The surface in question is a patch of two helical stretches and the loops beside them. One helix runs through Gln32 to Ser37, a loop from Ala38 to Ser42 leads into the next helix at Asp44 to Arg47, and the end of the chain, Arg73 to Leu81, lies alongside. Basic side chains (Arg36, Arg47, Arg73, Lys76) sit among small and greasy ones (Val35, Leu74, Ala77, Leu81), and Asp44 is the one acid. The target is the bacterial small ribosomal subunit protein bS20, which binds ribosomal RNA. The binder is an antibody Fv, with a heavy chain (VH) and a light chain (VL), each numbered sequentially from its first residue.

Everything here is computed, not measured: the structures come from a prediction model, and each effect comes from comparing that model's interface scores. Whether any of these designs binds in reality is unknown.

Target sequence: MANTRSAAKRARQTVKRSLRNRSAVTRLRTMQRQVRSAATPSGDQIRAVISAIDKAAKRGVIHLNAANRRKARLNKALATL

Starting design: VH: QVQLVQSGAEVKKPGSSVKVSCKASGGKSNVFNVSWVRQAPGQGLEWMGWIFKTLRFQNYAQKFQGRVIITADESSNTAYMELNSLKSEDTAVYYCAKPGKVRTSGGRYTTIQALAIWGQGTMVTVSS VL: DIVLTQTPLSLPVSLGDQASISCRSSQSVVDSNGNTLLHWYLQKPGQSPKLLIYKVSNRFSGVPDRFSGSGSGTDFTLKISRVEAEDLGVYFCSQGSDDSELTFGAGTKLELK

Predicted structure:
């Protein structure tokens, strides 16, 4: 059996990362829903979604190409407010 | 100055449909984020739905779900509201409206999250 | 849906009077950024609604300072310090919270005695 102390450390770090990633996905999904349901979304709400997408992409939770496509649409929406 | 100019009054039979247009003009105005609000004679304001074209969303008030279609045409800078299966209780003035903008201290614009710019209204009368 | 209850529904005044109109929401009207999305409109006879006050207390461009908005939680007030003839008409409150359709109060008709 491989080094059990090293395996236990990797297991704890994996759980911590998984919880953080799920929280980021949930927050992003909630923020996007709030912009969709608001009849008068603000520029601050749209900027908050862009920031959350950047954070999710940095953590590898969403692919960079998907992040860039989503941000392009949000930036166009921000410019047309 | 942003202006919203709506199509003219219409008289319709029950069971028919109406399509009201709302053209934005003046400044760098657009119809990408437009709400539709109606007002029956002597009554209050009723939100029908909205479109945010650049986010590819449209959302309708539950009361109108299945009967209303809201669209926007970027090339003509015109939004549309179509109401199907008309009834006499649909007799109302129909307004298009959009949020206003305010310049922040940083020189950027943000929405004031309230309907600041209103069209002149379109009277739709539904009678047999 | 968030219900907005306006009182009174009719408010007879003399010119120069102070007027006060109440709007109570059935639940919170605060968005995800902490903005309270409670607004006031005036509709004069034969005209489109016009925005007066946005986000509780902010006067829209061109609105005289005799108009003021206040409130917190679910209770909101529009005040007119000295009513002028051009202030007559119907006042509506509205809300646009994240999780609700836009809704309006039933209106308060400000009219001469």

The starting design is the first baseline. The model gives it no trustworthy pose, so the contacts of its residues can't be read at first.

## VH T54I with VL S97G

Thr54 is in CDR-H2 and Ser97 in CDR-L3. The first mutation trades a small polar side chain for a greasy branched one; the second removes a side chain altogether. Does pairing T54I with S97G sacrifice binding strength?

Yes, the model predicts a loss, and the baseline stays. The candidate has no reliable pose either, so contacts can't explain the result.

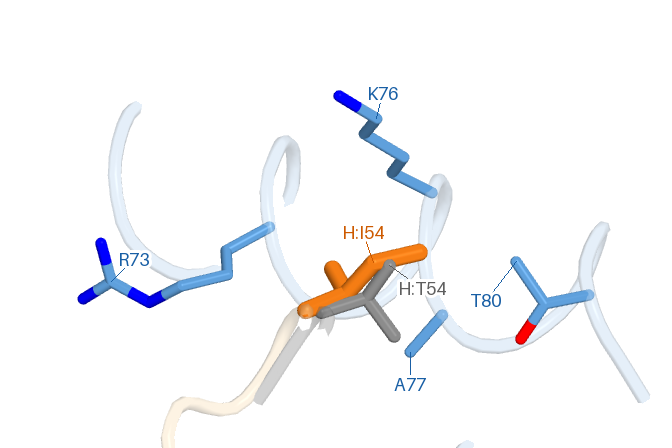
VH T54I, with the old side chain in gray, the new one in orange and the target's Arg73, Lys76, Ala77 and Thr80 in blue. Throughout, dashed lines are the polar contacts of just the one model drawn; some don't hold up in repeat predictions, and the text doesn't count them.

## VH R108E with VH T111L

Both positions are in the long CDR-H3 loop. R108E reverses a charge, and T111L swaps a small polar residue for a larger greasy one. Do R108E and T111L do anything to binding at all?

Yes, they are predicted to weaken it, so the baseline holds. An acid might be expected to suit such a basic target, but without a dependable pose there is no telling which mutation hurts.

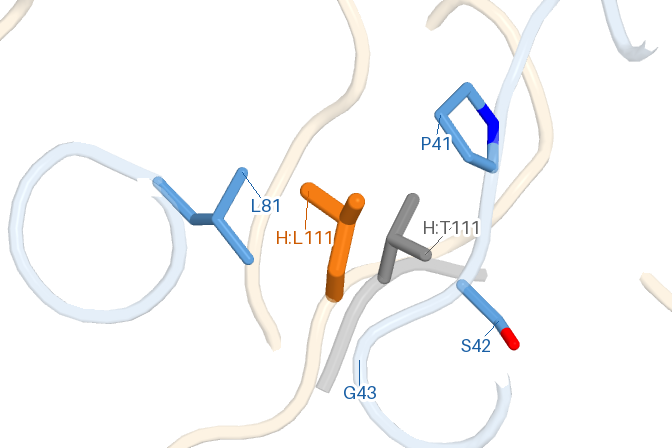
VH T111L, drawn with the target's Pro41, Ser42, Gly43 and Leu81.

## VH R108Q with VH T111L

Here T111L returns, this time beside a neutral glutamine at 108. Is the pair R108Q and T111L harmful or helpful to the complex with the target?

Harmful, by the model's estimate, and the baseline is unchanged. T111L is common to this candidate and the previous one, which casts some suspicion on it, but neither tests it alone and the pose is again unclear.

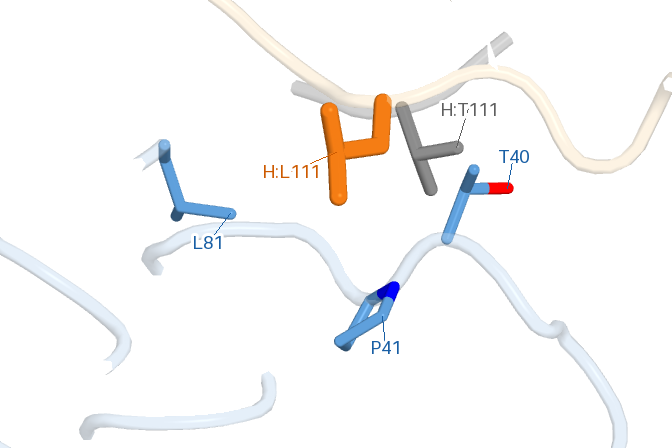
VH T111L, with the old binder laid onto the new pose, near the target's Thr40, Pro41 and Leu81.

## VH F32Y with VH F52V

Phe32 is in CDR-H1 and Phe52 in CDR-H2. F32Y adds a hydroxyl to an aromatic ring, while F52V replaces a ring with a much smaller greasy side chain. How do F32Y and F52V affect how well the binder recognises the target?

Recognition is predicted to suffer, and the baseline stays. No confident interface forms, so the contacts leave the reason open.

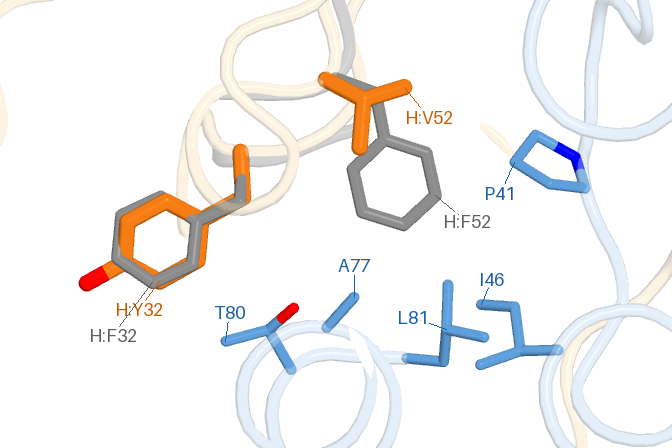
VH F52V and F32Y, with the target's Pro41, Ile46, Ala77, Thr80 and Leu81.

## VH F52L, VH L55V and VH F57W

Three CDR-H2 residues change at once, all staying hydrophobic: Phe52 to leucine, Leu55 to valine and Phe57 to the larger aromatic tryptophan. Do F52L, L55V and F57W together sacrifice binding strength?

No, predicted strength improves, and this candidate becomes the new baseline. Now there are contacts to read. Leu52 sits against the target's Ala77, Val55 against Arg73 and Leu74, and Trp57 against Val35, Arg36 and Leu74. A likely reason is that greasy side chains suit the nonpolar parts of this surface, though the three mutations can't be credited separately.

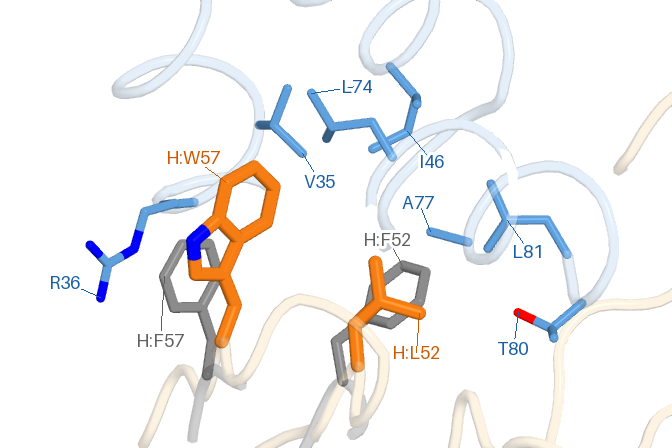
VH F52L and F57W, with the target's Val35, Arg36, Ile46, Leu74, Ala77, Thr80 and Leu81.

## VH K101A with VL D98Y

In the baseline, Lys101 of CDR-H3 makes slight contact with the target's Ala79 and Leu81, and Asp98 of CDR-L3 grazes Gln45. K101A cuts a long charged side chain to a stub; D98Y swaps an acid for a bulky ring. Do K101A and D98Y do anything to binding at all?

Yes, they are predicted to weaken it, and the baseline stays. The confident pose disappears. Losing a long side chain from one edge and an acid from another may both matter, but the pair can't be separated.

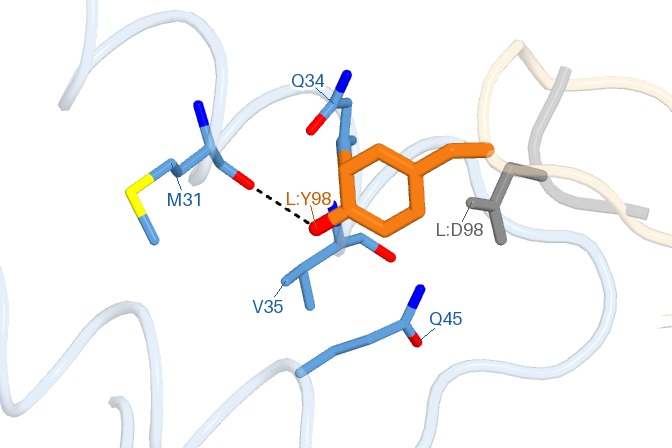
VL D98Y, with the target's Met31, Gln34, Val35 and Gln45.

## VH N59W with VL D98Y

Asn59, in CDR-H2, uses its side chain to hydrogen-bond to the backbone of the target's Ala38. N59W puts a large aromatic ring there, and D98Y again removes the acid near Gln45. Is the combination of N59W and D98Y harmful or helpful to the complex with the target?

Harmful, and by a wide margin in the prediction; the baseline stays. The pose is lost once more. Tryptophan is probably too bulky for a spot where a compact polar side chain fits, although D98Y may share the blame.

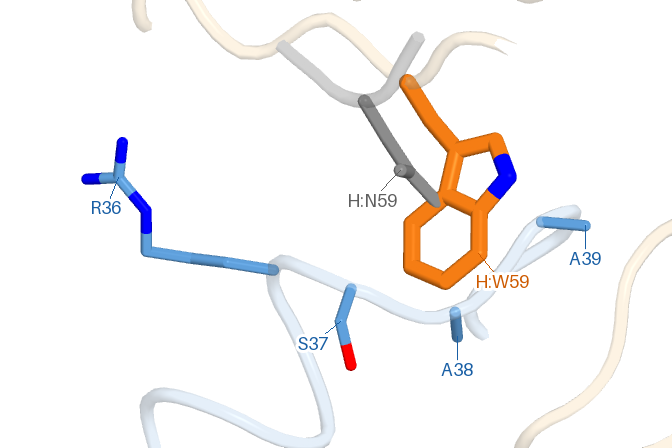
VH N59W, with the target's Arg36, Ser37, Ala38 and Ala39.

## VL S97K with VL S100P

Both mutations fall in CDR-L3. Ser97 has no lasting contact with the target, and Ser100 only brushes Ser37 and Ala39. What do S97K and S100P do to the binder's recognition of the target?

Recognition is predicted to look essentially the same, so the baseline is kept. Lys97 still finds no steady partner, and Pro100 touches what the serine touched. The heavy chain shifts, with Leu52 gaining Thr80 and Leu81 while Trp50 gives up Arg36 and a hydrogen bond to the backbone of Ala38. Gains and losses may simply offset.

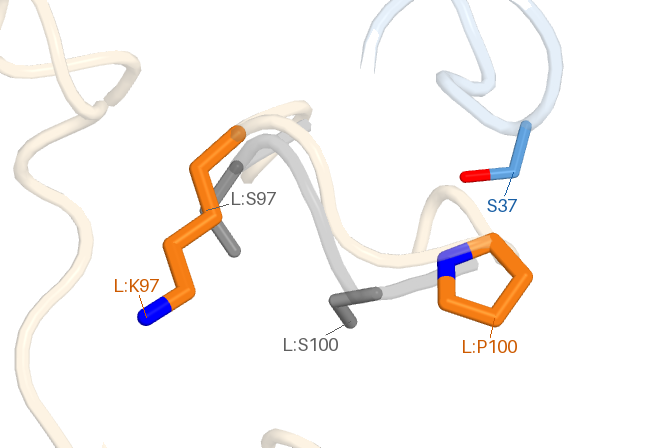
VL S100P and S97K, with the old binder laid onto the new pose, near the target's Ser37.

## VH L52N with VH T54G

Leu52 rests on the target's Ala77, and Thr54 on Lys76 and Ala77. L52N makes the first position polar, and T54G strips the second of its side chain. Do L52N and T54G sacrifice binding strength?

Yes, a great deal of it is predicted to go, and the baseline stays. No confident pose survives. The plain inference is that a greasy contact with Ala77 has been exchanged for a polar group and a gap, with the two contributions unresolved.

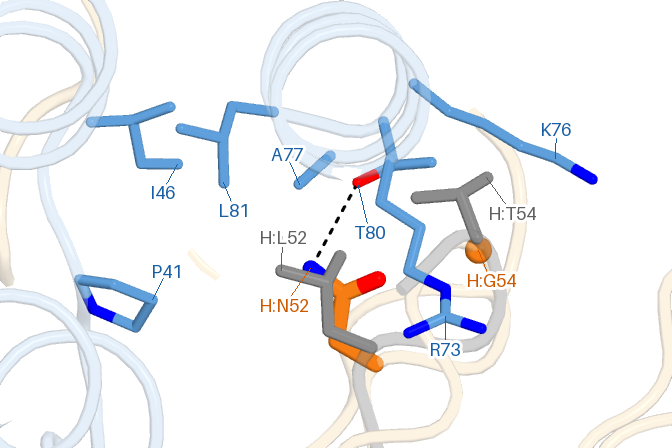
VH L52N and T54G, with the target's Pro41, Ile46, Arg73, Lys76, Ala77, Thr80 and Leu81.

## VH V55A with VH P99L

Val55 lies against Arg73 and Leu74 of the target, while Pro99 in CDR-H3 merely grazes Thr40. V55A shrinks one greasy residue and P99L enlarges the other. Do V55A and P99L do anything to binding at all?

Not really; the prediction is neutral, and the baseline is kept. Ala55 now meets Ala77 instead, and Leu99 makes fuller contact with Thr40. Lost contact at one position may be balanced by gains elsewhere.

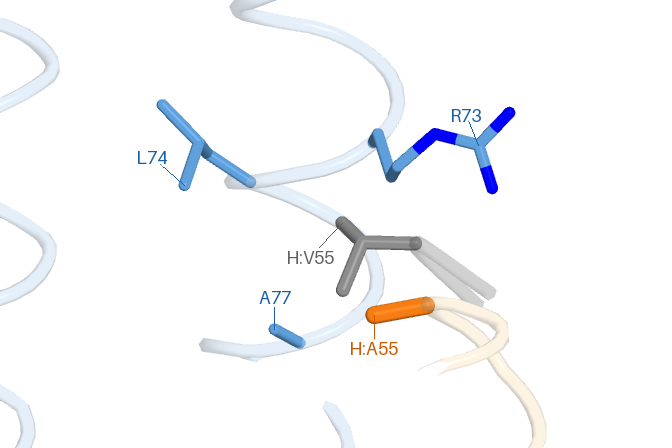
VH V55A, with the target's Arg73, Leu74 and Ala77.

## VH V55L with VH Q113R

Val55 still touches Arg73 and Leu74. Gln113, in CDR-H3, hydrogen-bonds through its side chain to the backbone of Thr40 and lies against Thr40 and Ser42. V55L adds greasy bulk, and Q113R brings in a longer, charged side chain. Are V55L and Q113R harmful or helpful to the complex with the target?

Helpful, the model predicts, and the candidate becomes the new baseline. Leu55 keeps its neighbours and adds Ala77, while Arg113 keeps the hydrogen bond to Thr40's backbone and its contact with Ser42. The wider greasy contact at 55 is a reasonable explanation, but Q113R could contribute too.

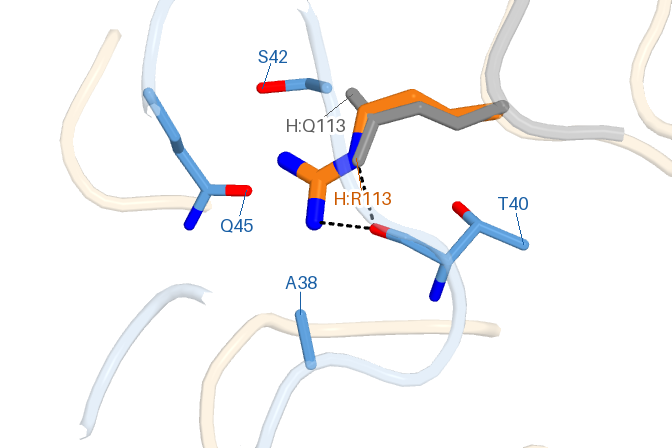
VH Q113R, with the target's Ala38, Thr40, Ser42 and Gln45.

## VL N33G with VL L102I

Asn33 in CDR-L1 lightly touches the target's Asp44, and Leu102 in CDR-L3 lightly touches Ala39. N33G deletes a polar side chain; L102I only changes the shape of a greasy one. How do N33G and L102I change the binder's recognition of the target?

Recognition is predicted to suffer, and the baseline stays. The pose becomes unreliable. Glycine leaves nothing polar to face Asp44, which may be part of the cause.

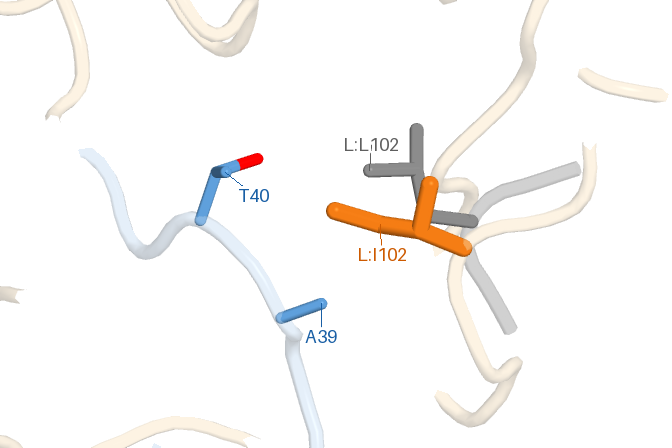
VL L102I, with the target's Ala39 and Thr40.

## VH N33V with VL G96W

This Asn33 is the one in CDR-H1, where it rests on Leu81 of the target. Gly96 in CDR-L3 just reaches Ala39. N33V replaces a polar side chain with a greasy one, and G96W puts the largest side chain where there was none. Do N33V and G96W sacrifice binding strength?

Yes, heavily, according to the prediction, and the baseline stays. The pose is lost. Tryptophan at 96 may well crowd the loop around Ala39, but N33V can't be cleared.

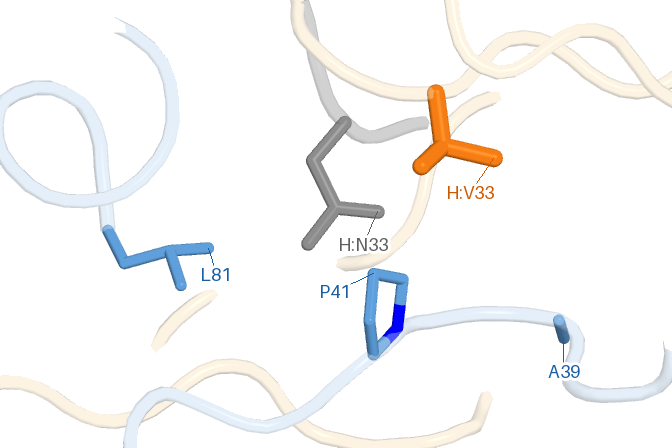
VH N33V, with the target's Ala39, Pro41 and Leu81.

## VH N59Q with VH T110R

Asn59 now hydrogen-bonds to the backbone of Arg36, Ser37 and Ala38, and also lies against Arg36. Thr110 in CDR-H3 has no steady contact. N59Q keeps the same chemical group on a longer side chain, and T110R adds a positive charge. Do N59Q and T110R do anything to binding at all?

Yes, they are predicted to weaken it severely, and the baseline stays. The pose vanishes. Asparagine's shorter length may matter at 59, but an extra positive charge facing a basic target could be just as much to blame.

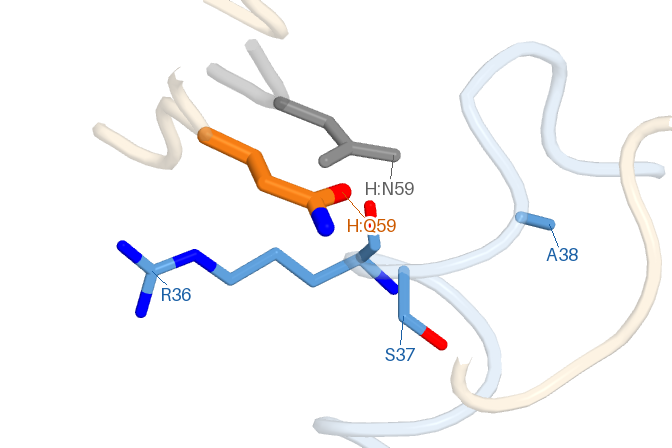
VH N59Q, with the target's Arg36, Ser37 and Ala38.

## VH T111S with VL N33S

Thr111 makes slight contact with Pro41 and Leu81 of the target, and VL Asn33 with Asp44. Both mutations install serine, which is small and polar. Is pairing T111S with N33S harmful or helpful to the complex with the target?

Helpful, in the model's view, and this is the new baseline. Ser111 settles against Leu81, and VL Ser33 gains a hydrogen bond to Asp44. That polar pairing is a plausible source of the gain, though T111S arrives with it, and Lys101 loses a hydrogen bond to the backbone of Leu81.

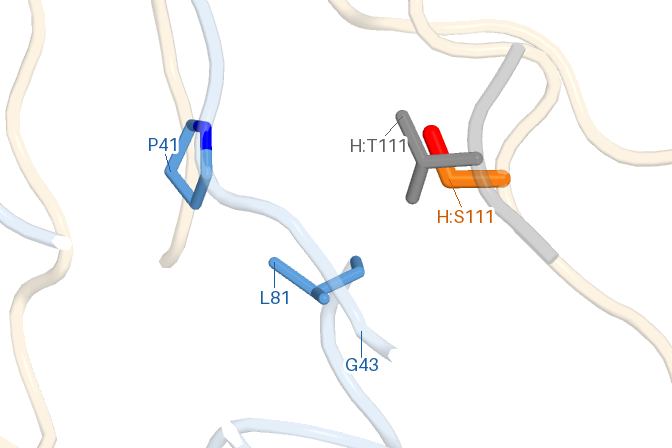
VH T111S, with the target's Pro41, Gly43 and Leu81.

## VH K101R with VL S97G

Lys101 lies against the target's Leu81, and VL Ser97 barely reaches Ala39. K101R keeps the positive charge on a side chain with more hydrogen-bonding capacity; S97G removes a side chain. What do K101R and S97G do to recognition of the target?

Recognition is predicted to improve, and the candidate becomes the new baseline. Arg101 hydrogen-bonds to the backbone of Ala79 and Leu81, and Gly97 forms a backbone-to-backbone hydrogen bond with Ala39. These added polar contacts probably help, in shares that can't be divided.

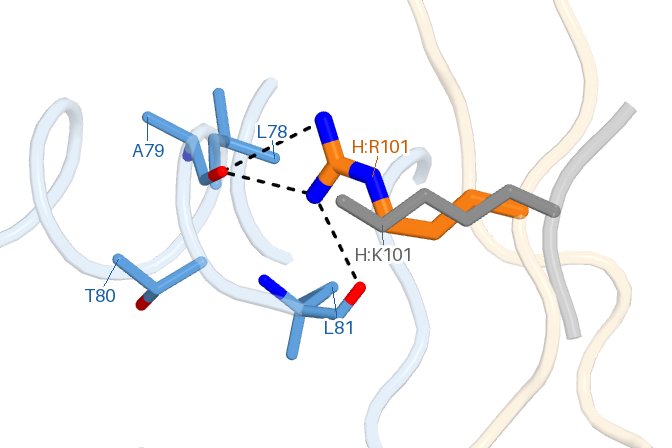
VH K101R, with the target's Leu78, Ala79, Thr80 and Leu81.

## VH L52W with VH T54I

Leu52 sits against Pro41 and Ala77, and Thr54 against Lys76. L52W adds a big aromatic ring, and T54I makes its position greasy. Do L52W and T54I sacrifice binding strength?

Yes, some is predicted to be lost, and the baseline stays. Yet Trp52 touches more of the target, adding Ile46 and Leu81, and Ile54 adds Ala77. Meanwhile VH Asn33 loses Pro41 and Leu81, and VL Asp98 loses its hydrogen bond to Gln45. The bulkier side chains may disturb these neighbours, but the contacts don't settle it.

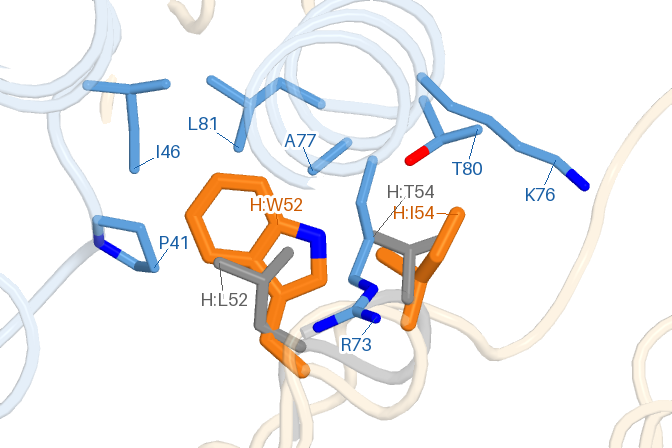
VH L52W and T54I, with the target's Pro41, Ile46, Arg73, Lys76, Ala77, Thr80 and Leu81.

## The design that remains

The best design is therefore the one that took up K101R and S97G. It is predicted to be far better than the starting point, with a modelled interface of moderate confidence.

Final design: VH: QVQLVQSGAEVKKPGSSVKVSCKASGGKSNVFNVSWVRQAPGQGLEWMGWILKTLRWQNYAQKFQGRVIITADESSNTAYMELNSLKSEDTAVYYCAKPGRVRTSGGRYTSIRALAIWGQGTMVTVSS VL: DIVLTQTPLSLPVSLGDQASISCRSSQSVVDSSGNTLLHWYLQKPGQSPKLLIYKVSNRFSGVPDRFSGSGSGTDFTLKISRVEAEDLGVYFCSQGGDDSELTFGAGTKLELK

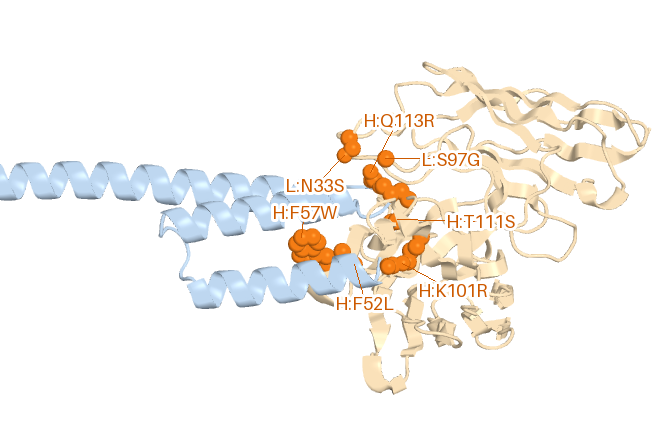
The whole final complex, with the target in pale blue, the binder in pale orange and the side chains that differ from the start as orange spheres.

## What this target wants from a binder

The predictions favor a CDR-H2 that is greasy where it meets the end of the target's chain. At VH 52, leucine sits in the best design, while valine, asparagine and tryptophan all appear in losing candidates, always with a partner mutation. At 55, leucine touches Arg73, Leu74 and Ala77; valine and alanine are tolerated in some settings. Trp57 covers Gln32, Val35 and Arg36. Thr54 is best left alone, since isoleucine lost twice and glycine once, though never by themselves.

Next to that greasy patch, the target's exposed backbone wants polar partners. VH Asn59 serves Arg36 and Ala38, and both replacements tried there coincided with severe predicted losses. Arg101 reaches the backbone of Ala79 and Leu81, and Arg113 that of Thr40. Trp50, never mutated, both covers Arg36 and Pro41 and hydrogen-bonds to the backbone of Ala38 and Ala39.

Small residues suit the tighter places. Serine at VH 111 is favored over the leucine that lost twice in company. In VL, Ser33 pairs with Asp44, Asp98 with Gln45, and glycines at 96 and 97 let the backbone meet Thr40 and Ala39.

What to avoid, then, is bulk at VH 59 or VL 96, a polar residue at VH 52, and the loss of VL Asp98. Extra positive charge needs care as well: it seems to pay where it reaches backbone, as at 101 and 113, but VH Arg108 still lies near the target's Arg47. Glutamate and glutamine there lost only alongside T111L, so that position remains an open question.